# Reading the interface between a nanobody and ComFB

The target is the competence protein ComFB from Gammaproteobacteria: MNFENIHNYYEKLVFERLQDEVAEKQGITDEDLLEDVACVALNRLPTRYVRYDVDTAFFMSDEERQHMEIQVAAAVDAALEYVQQNGLLHEAG

The starting binder is a nanobody: EVKLVESGGGLVQPGGSLRLSCAASGSISDFLLIGWYRQTPGKQRDLVADILNDGSAGYGDSVKGRFTISRDNTKNTVYLQMNSLKPEDTAVYYCYGYRGGNKSYWGQGTQVTVSS

Predicted complex (target, then binder):
């Protein structure tokens, strides 16, 4: 039995936001900080499992996808603020 | 500065209900997303529920089917109806708003305690 094609869709969205809005636009490229932010954000978000090799757009409405994208934006931005303010994880890196 | 103020917390027995309110000093239509997180001591804040301007609602895994989020734009308020409450729902509940960009808006929190 192989579950390699089953993924939490929130992980994909968090990773994309970290690359596009945090790393590229804000210039924050410290990998330890980015990983801490990802963990904080993901632990605050629910789960949405999908099959990678199935057309996810077919099983997920545009409304649901838009909601998840905004949820992820909010969670990542809040997680970045939290990690930067607490400094604890960043300072350990 | 936009402020979010929670109310409606308190002590309730298991199986009971509470309704939380979150009033905004500015228009709640200014937020792309507004909703609720909760926090227990020693843990990070955890999504409870959120709602978009178009009324689309999302829920955390542990509260689906028991909690309902709603908004009333005329009262500038978001509500969280909490039913079938359990001891593990005990937490500080924070109202949260997101307007885009890097700024998060948090209320001061309201304590919900579910105990016999």
């Amino acid at each position: 039995m192989n579950f390699e094609n089953i993924h939490n869709y929130y992980e994909k969205l968090v990773f994309e936001r970290l690359q596009d809005e945090v790393a590229e636009k804000q210039g924050i490229t410290d990998e330890d900080l980015l990983e801490d932010v990802a963990c904080v954000a993901l632990n605050r978000l629910p789960t949405r499992y999908v099959r990678y090799d199935v057309d996810t757009a077919f099983f997920m409405s545009d409304e649901e996808r838009q909601h998840m994208e905004i949820q992820v934006a909010a969670a990542v931005d809040a997680a970045l603020e939290y990690v930067q303010q607490n400094g604890l994880l960043h300072e350990a890196g | 500065e936009v402020k979010l103020v929670e109310s409606g917390g308190g002590l309730v027995q298991p199986g009971g209900s509470l309704r939380l309110s979150c009033a905004a000093s500015g228009s709640i239509s200014d937020f792309l997303l507004i909703g609720w997180y909760r926090q227990t001591p020693g843990k990070q804040r955890d999504l409870v529920a959120d709602i978009l301007n178009d009324g689309s609602a999302g829920y955390g895994d542990s509260v689906k089917g028991r909690f309902t989020i709603s908004r009333d734009n005329t009262k500038n308020t978001v509500y969280l109806q909490m039913n079938s409450l359990k001891p593990e729902d005990t937490a500080v509940y924070y109202c949260y708003g997101y307007r885009g960009g890097n700024k998060s808006y948090w209320g001061q929190g309201t304590q919900v305690t579910v105990s016999s």

The site is largely helical. The binder's CDR1 and CDR2 meet target H67, I70 and Q71, its CDR3 lies along target A73, A74, D77 and A78, and its framework rests against target R44 and P46. Numbering is sequential along each chain, rather than following an antibody scheme. All structures and binding outcomes here are computer predictions, not measurements.

## L52H+G58L

Binder L52 packs against target H67 and I70, while G58 grazes H67 and Q71. What happens to binding if we go with L52H+G58L?

Predicted binding gets much weaker, and the starting sequence remains the working design. The mutant has no reliable modelled placement, so contacts cannot tell us which change is responsible.

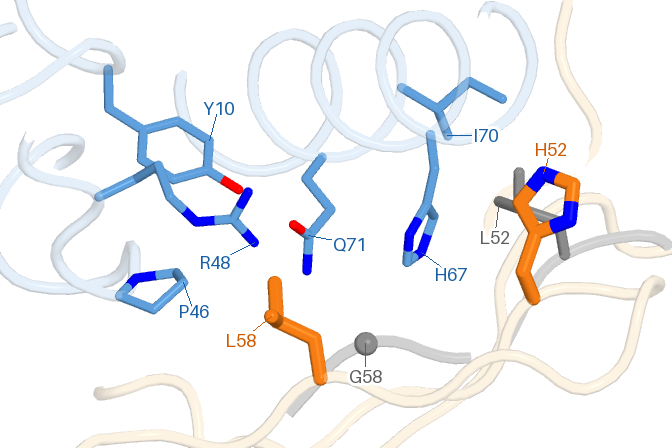
L52H+G58L near target P46, H67, I70 and Q71, with old side chains gray, new ones orange and target residues blue. In every panel, a dashed line is a polar contact in that particular model; the text counts only contacts that most of the models share.

## Y96F+Y98F

Binder Y96 packs on target A74 and A78 and hydrogen-bonds to the A74 backbone. Binder Y98 covers target A73, A74 and D77 and hydrogen-bonds to R17 and D77. Does Y96F+Y98F enhance binding?

No, it reduces predicted binding. Both rings keep their packing but lose their hydrogen bonds, suggesting that at least one hydroxyl matters.

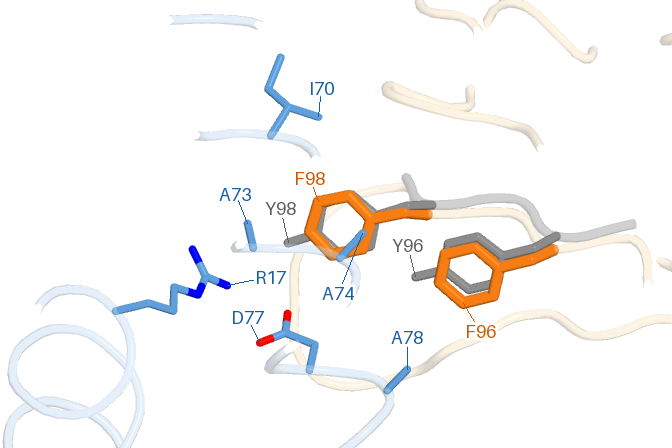
Y96F+Y98F near target R17, A74, D77 and A78.

## A57R+G58F

Binder A57 and G58 only brush target H67, and G58 also grazes Q71. Does A57R+G58F favour binding or disfavour it?

The prediction favours it, and this becomes the working design. F58 packs against target P46 and H67, while R57 stays peripheral. Binder S56 and D61 lose their hydrogen bonds to the target, and S104 gains one to E81. A ring filling space that glycine left empty is a plausible explanation, though the changes are not tested separately.

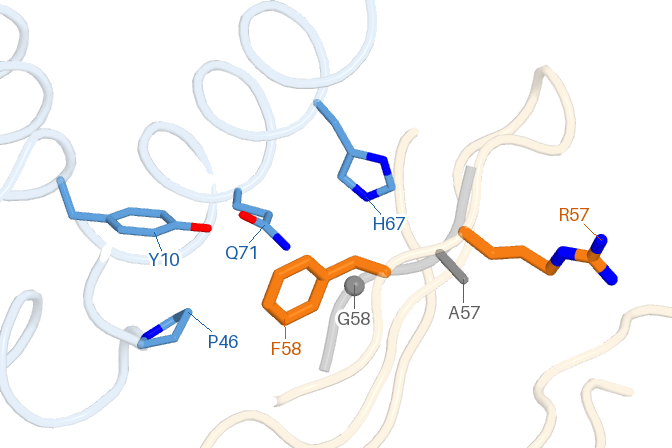
A57R+G58F near target P46, H67 and Q71.

## G101I

Binder G101, in CDR3, makes only glancing contact with target D77. What happens to binding with G101I?

It is predicted to improve, and the change is kept. I101 packs against target E21, although binder S104 loses its bond to E81. Glutamate has a nonpolar stem beneath its charged tip, which probably gives isoleucine something to rest on.

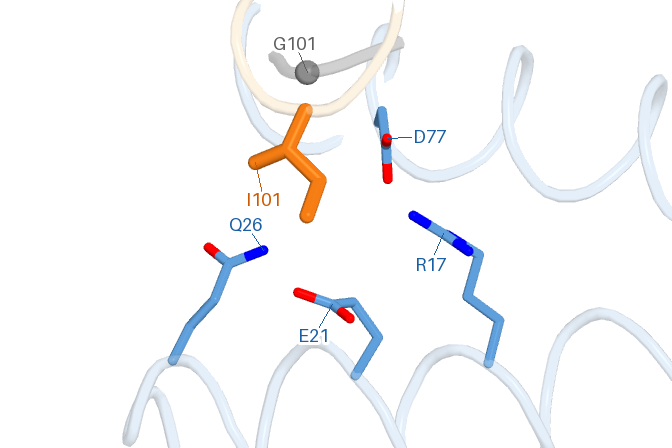
G101I near target E21, Q26 and D77.

## L52I+N102R

Binder L52 packs on target H67 and I70, while N102 by now has no steady partner. Does L52I+N102R enhance binding?

Yes, it enhances predicted binding, and both changes join the working design. I52 keeps the same neighbours. R102 hydrogen-bonds to target Q26 and Q84, with a backbone-mediated bond to D77. Binder S104 replaces Y98 in bonding to D77, W106 meets target A78, and binder Q44 bonds to target R44. Arginine's reach and hydrogen-bond donors seem the likelier source of the gain, though I52 may contribute.

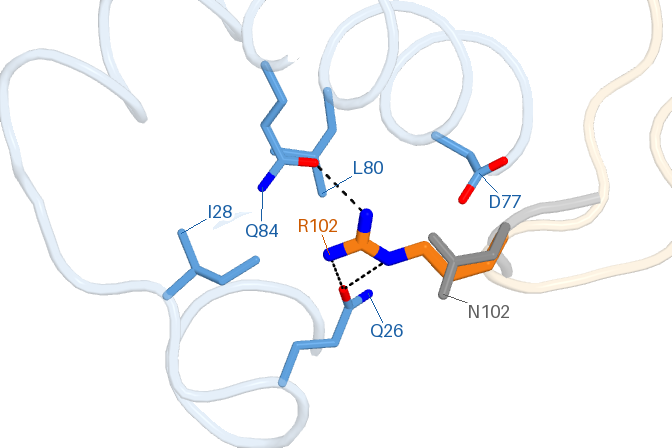
N102R near target Q26, D77 and Q84.

## D50Q

Binder D50 hydrogen-bonds to target H67 and Q71. Does D50Q favour binding or disfavour it?

The model disfavours it. Q50 keeps Q71 but loses H67, and binder Q44 and L47 lose their hydrogen bonds to target R44, despite some new packing. The shorter, charged aspartate probably fits better between histidine and glutamine.

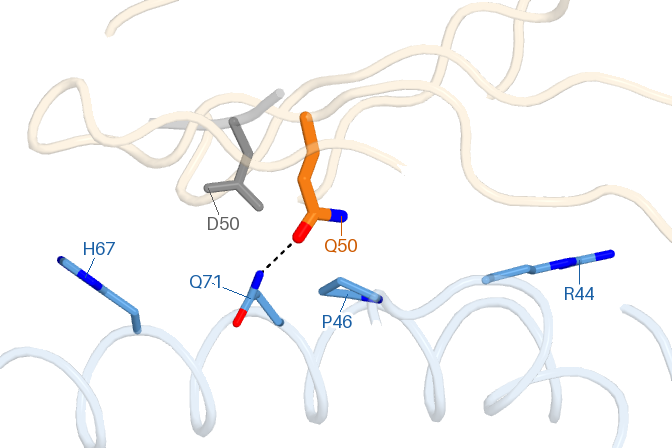
D50Q near target H67 and Q71.

## L33F+F58V

Binder L33 rests on target I70 and Q71, and binder F58 on target P46 and H67. What happens if we go with L33F+F58V?

Predicted binding falls sharply, and no dependable pose emerges. Crowding at position 33 or lost packing at 58 could be responsible, but there are no contacts to confirm either.

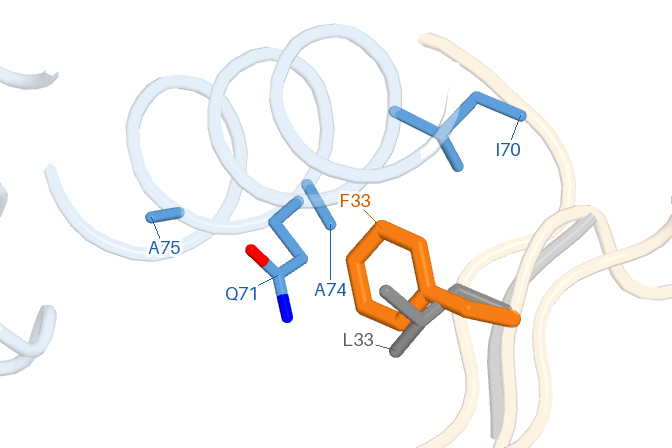
L33F, overlaid on the earlier design's pose, near target I70, Q71 and A74.

## S56G

Binder S56 now only skims target H67. Does the S56G mutant enhance binding?

No, predicted binding is essentially unaltered, and the working design keeps serine. G56 is just as peripheral, though binder W106 slips off target A78. This side chain appears to contribute little.

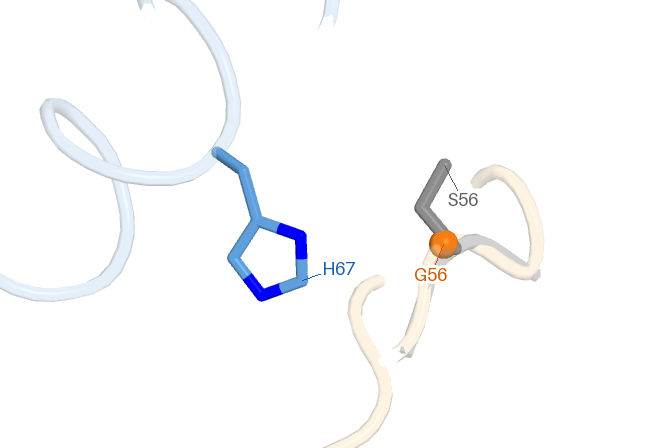
S56G beside target H67.

## Y98W+S104Y

Binder Y98 hydrogen-bonds to target R17 and covers A73, A74 and D77. Binder S104 bonds to target D77 and packs on A78. Does Y98W+S104Y favour binding or disfavour it?

It is predicted to disfavour it. W98 keeps the packing but bonds to D77 instead of R17. Y104 lies against A78 and E81, without serine's bond to D77. Binder R102 also loses target Q84, and the framework's bonds to target R44 disappear. The larger rings apparently fail to make up for the polar contacts lost.

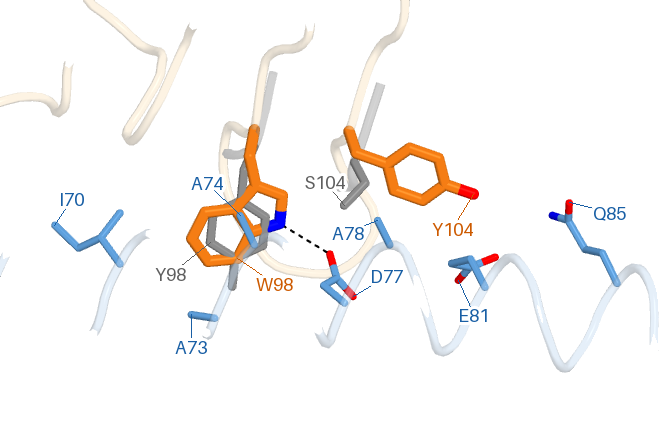
Y98W+S104Y near target A74, D77, A78 and E81.

## Y96F

Binder Y96 still packs on target A74 and A78, hydrogen-bonding to the A74 backbone. What happens with Y96F alone?

Nothing really; predicted binding is roughly unchanged, and tyrosine stays. F96 keeps the packing without the hydrogen bond. Binder Y98 regains its bond to target D77, while R102 loses its own and the framework's bonds to target R44 lapse. The hydroxyl at 96 thus looks dispensable. That points to Y98F as the costly half of the earlier pair, although the surrounding sequence has since changed.

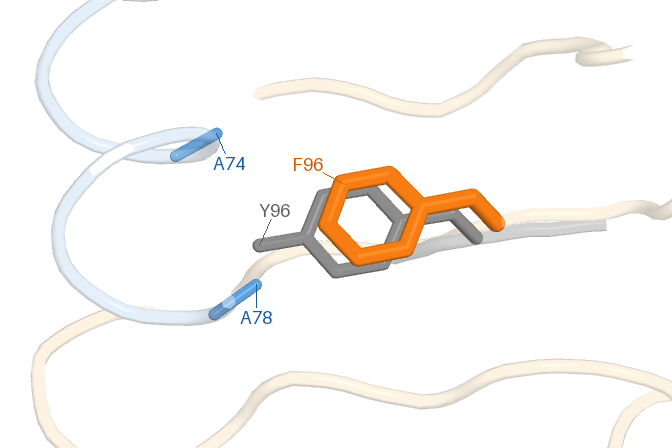
Y96F against target A74 and A78.

## S56R+Y98Q

Binder S56 sits at the fringe of target H67, whereas Y98 spans target A73, A74 and D77 and bonds to R17. Does S56R+Y98Q enhance binding?

No, it greatly reduces predicted binding, leaving no trustworthy pose. Glutamine cannot supply a broad, flat face over the alanines, which is one possible cause, but R56 cannot be ruled out.

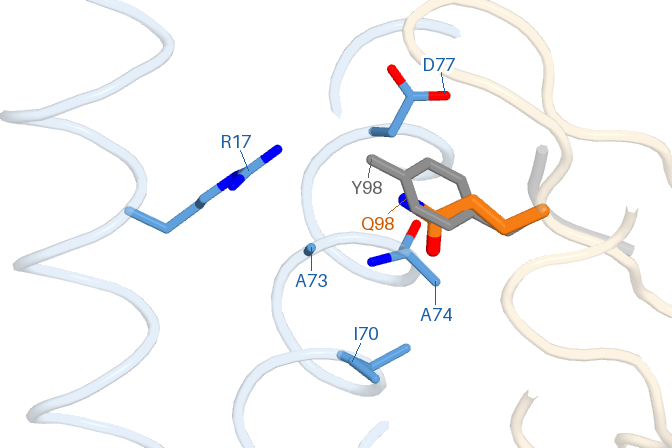
Y98Q, overlaid on the earlier design's pose, near target R17, A73, A74 and D77.

## G100N+R102T

Binder G100 grazes target D77, and binder R102 hydrogen-bonds to target Q26, Q84 and D77. Does G100N+R102T favour binding or disfavour it?

The prediction strongly disfavours it. N100 finds no steady partner and T102 merely packs on D77. Binder I101 also leaves target E21, and S104 loses its bond to D77. Threonine is probably too short to reach the glutamines, and replacing the flexible glycine may reshape the loop.

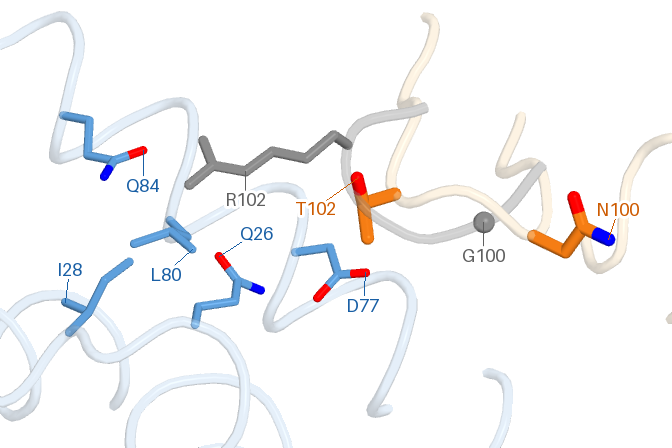
G100N+R102T near target Q26, D77 and Q84.

## S104L

Binder S104 hydrogen-bonds to target D77 and touches A78. What happens if we go with S104L?

Modelled binding gets weaker. L104 still packs on A78, but its side chain cannot bond to D77. Binder Y96 loses contact with A78, and the framework's bonds to target R44 rearrange. As with tyrosine here, added bulk seems a poor trade for a small, well-placed hydroxyl.

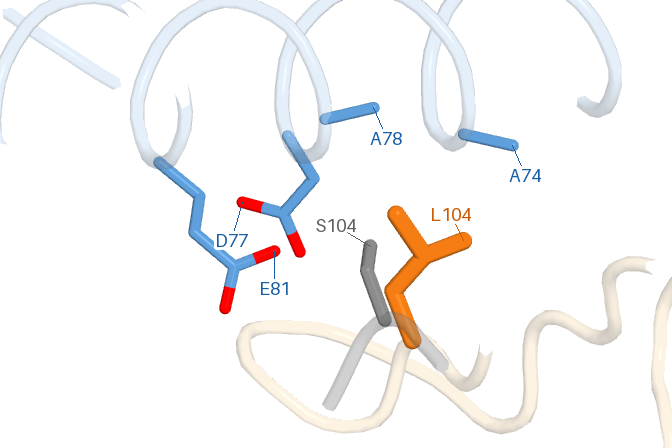
S104L near target D77, A78 and E81.

## I52V+F58L

Binder I52 packs on target H67 and I70, and binder F58 on target P46 and H67. Does I52V+F58L enhance binding?

No, it lowers predicted binding. V52 keeps both neighbours, but L58 touches only H67. Binder S56 regains its bond to H67, while W106 leaves target A78. The smaller side chains may underfill this patch, with the lost P46 contact a likely contributor.

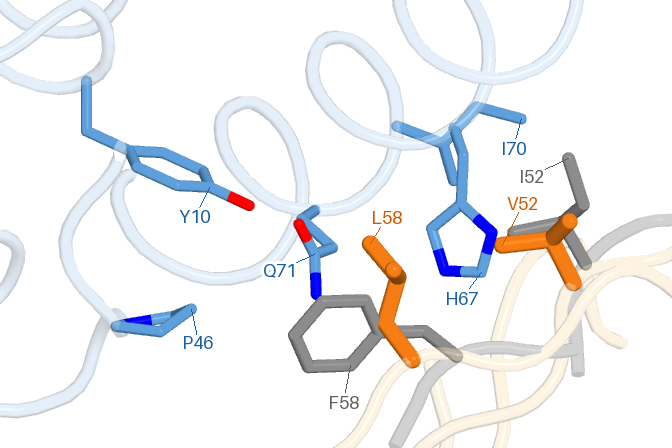
I52V+F58L near target P46, H67 and I70.

## L33F+I101T

Binder L33 contacts target I70 and Q71, and binder I101 rests on target E21. Does L33F+I101T favour binding or disfavour it?

It is predicted to disfavour it heavily. F33 keeps Q71 but loses I70, and T101 has no steady contact. The ring may fit leucine's space poorly, and threonine offers less nonpolar surface than isoleucine, so either could contribute.

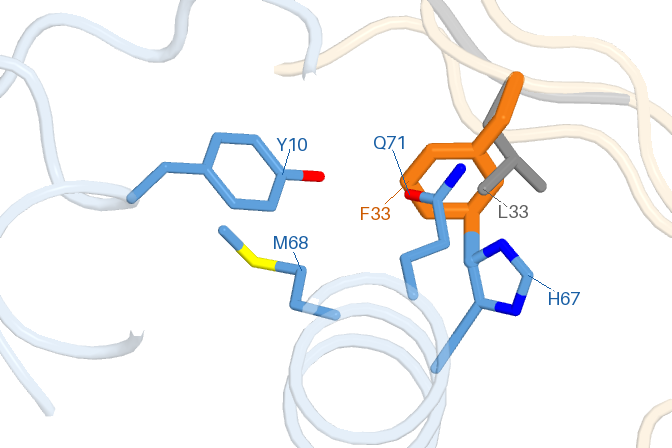
L33F, with the old binder overlaid on the new pose, near target H67, M68 and Q71.

## L33F+Y98Q

Binder L33 packs on target I70 and Q71, while Y98 covers target A73, A74 and D77 and bonds to R17. What happens with L33F+Y98Q?

Predicted binding drops steeply, with no credible pose to inspect. Every mutant carrying either change fares much worse, but neither change is tested alone.

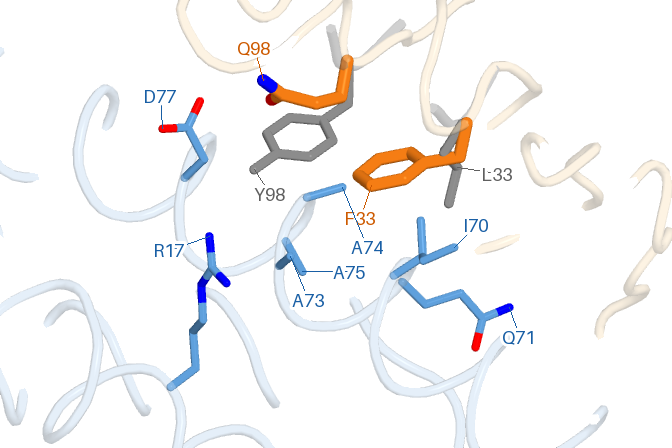
L33F+Y98Q, overlaid on the earlier design's pose, near target R17, I70, Q71 and D77.

## What ComFB wants from a binder

The best design carries L52I+A57R+G58F+G101I+N102R. It has a confidently modelled interface and is predicted to bind far better than the starting nanobody: EVKLVESGGGLVQPGGSLRLSCAASGSISDFLLIGWYRQTPGKQRDLVADIINDGSRFYGDSVKGRFTISRDNTKNTVYLQMNSLKPEDTAVYYCYGYRGIRKSYWGQGTQVTVSS

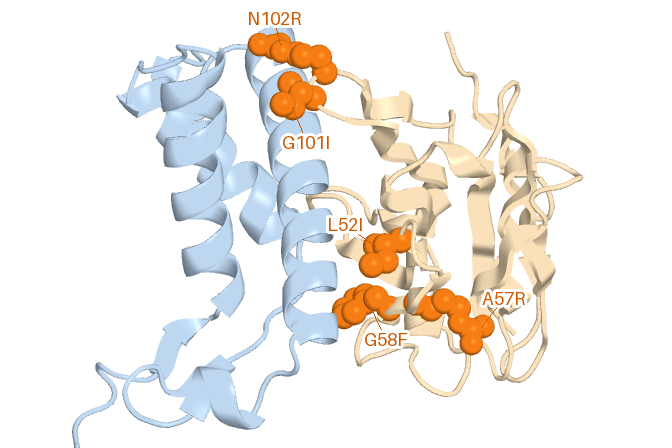
The final complex, with the target pale blue, the binder pale orange and the changed side chains as orange spheres.

Around target P46, H67, I70 and Q71, the predictions favour close nonpolar packing from binder L33, I52 and F58, with a short aspartate at 50 for hydrogen bonding. Along target A73 to A78, they favour tyrosine at binder 98, its hydroxyl reaching target R17, a ring at 96, where phenylalanine also serves, and a small serine at 104 for target D77. Farther out, they favour a nonpolar isoleucine at binder 101 against target E21 and a long arginine at 102 for target Q26 and Q84. Binder Y37, Q44 and L47 complete the interface around target R44, while the serine side chain at 56 matters little.

The predictions argue against glutamine at binder 50 and bulk at 104. They also discourage phenylalanine at 33, replacing Y98, and smaller side chains at 58 or 102, though these warnings rest on paired changes. Threonine at 101 is likewise suspect, and returning to glycine there would give up a predicted gain.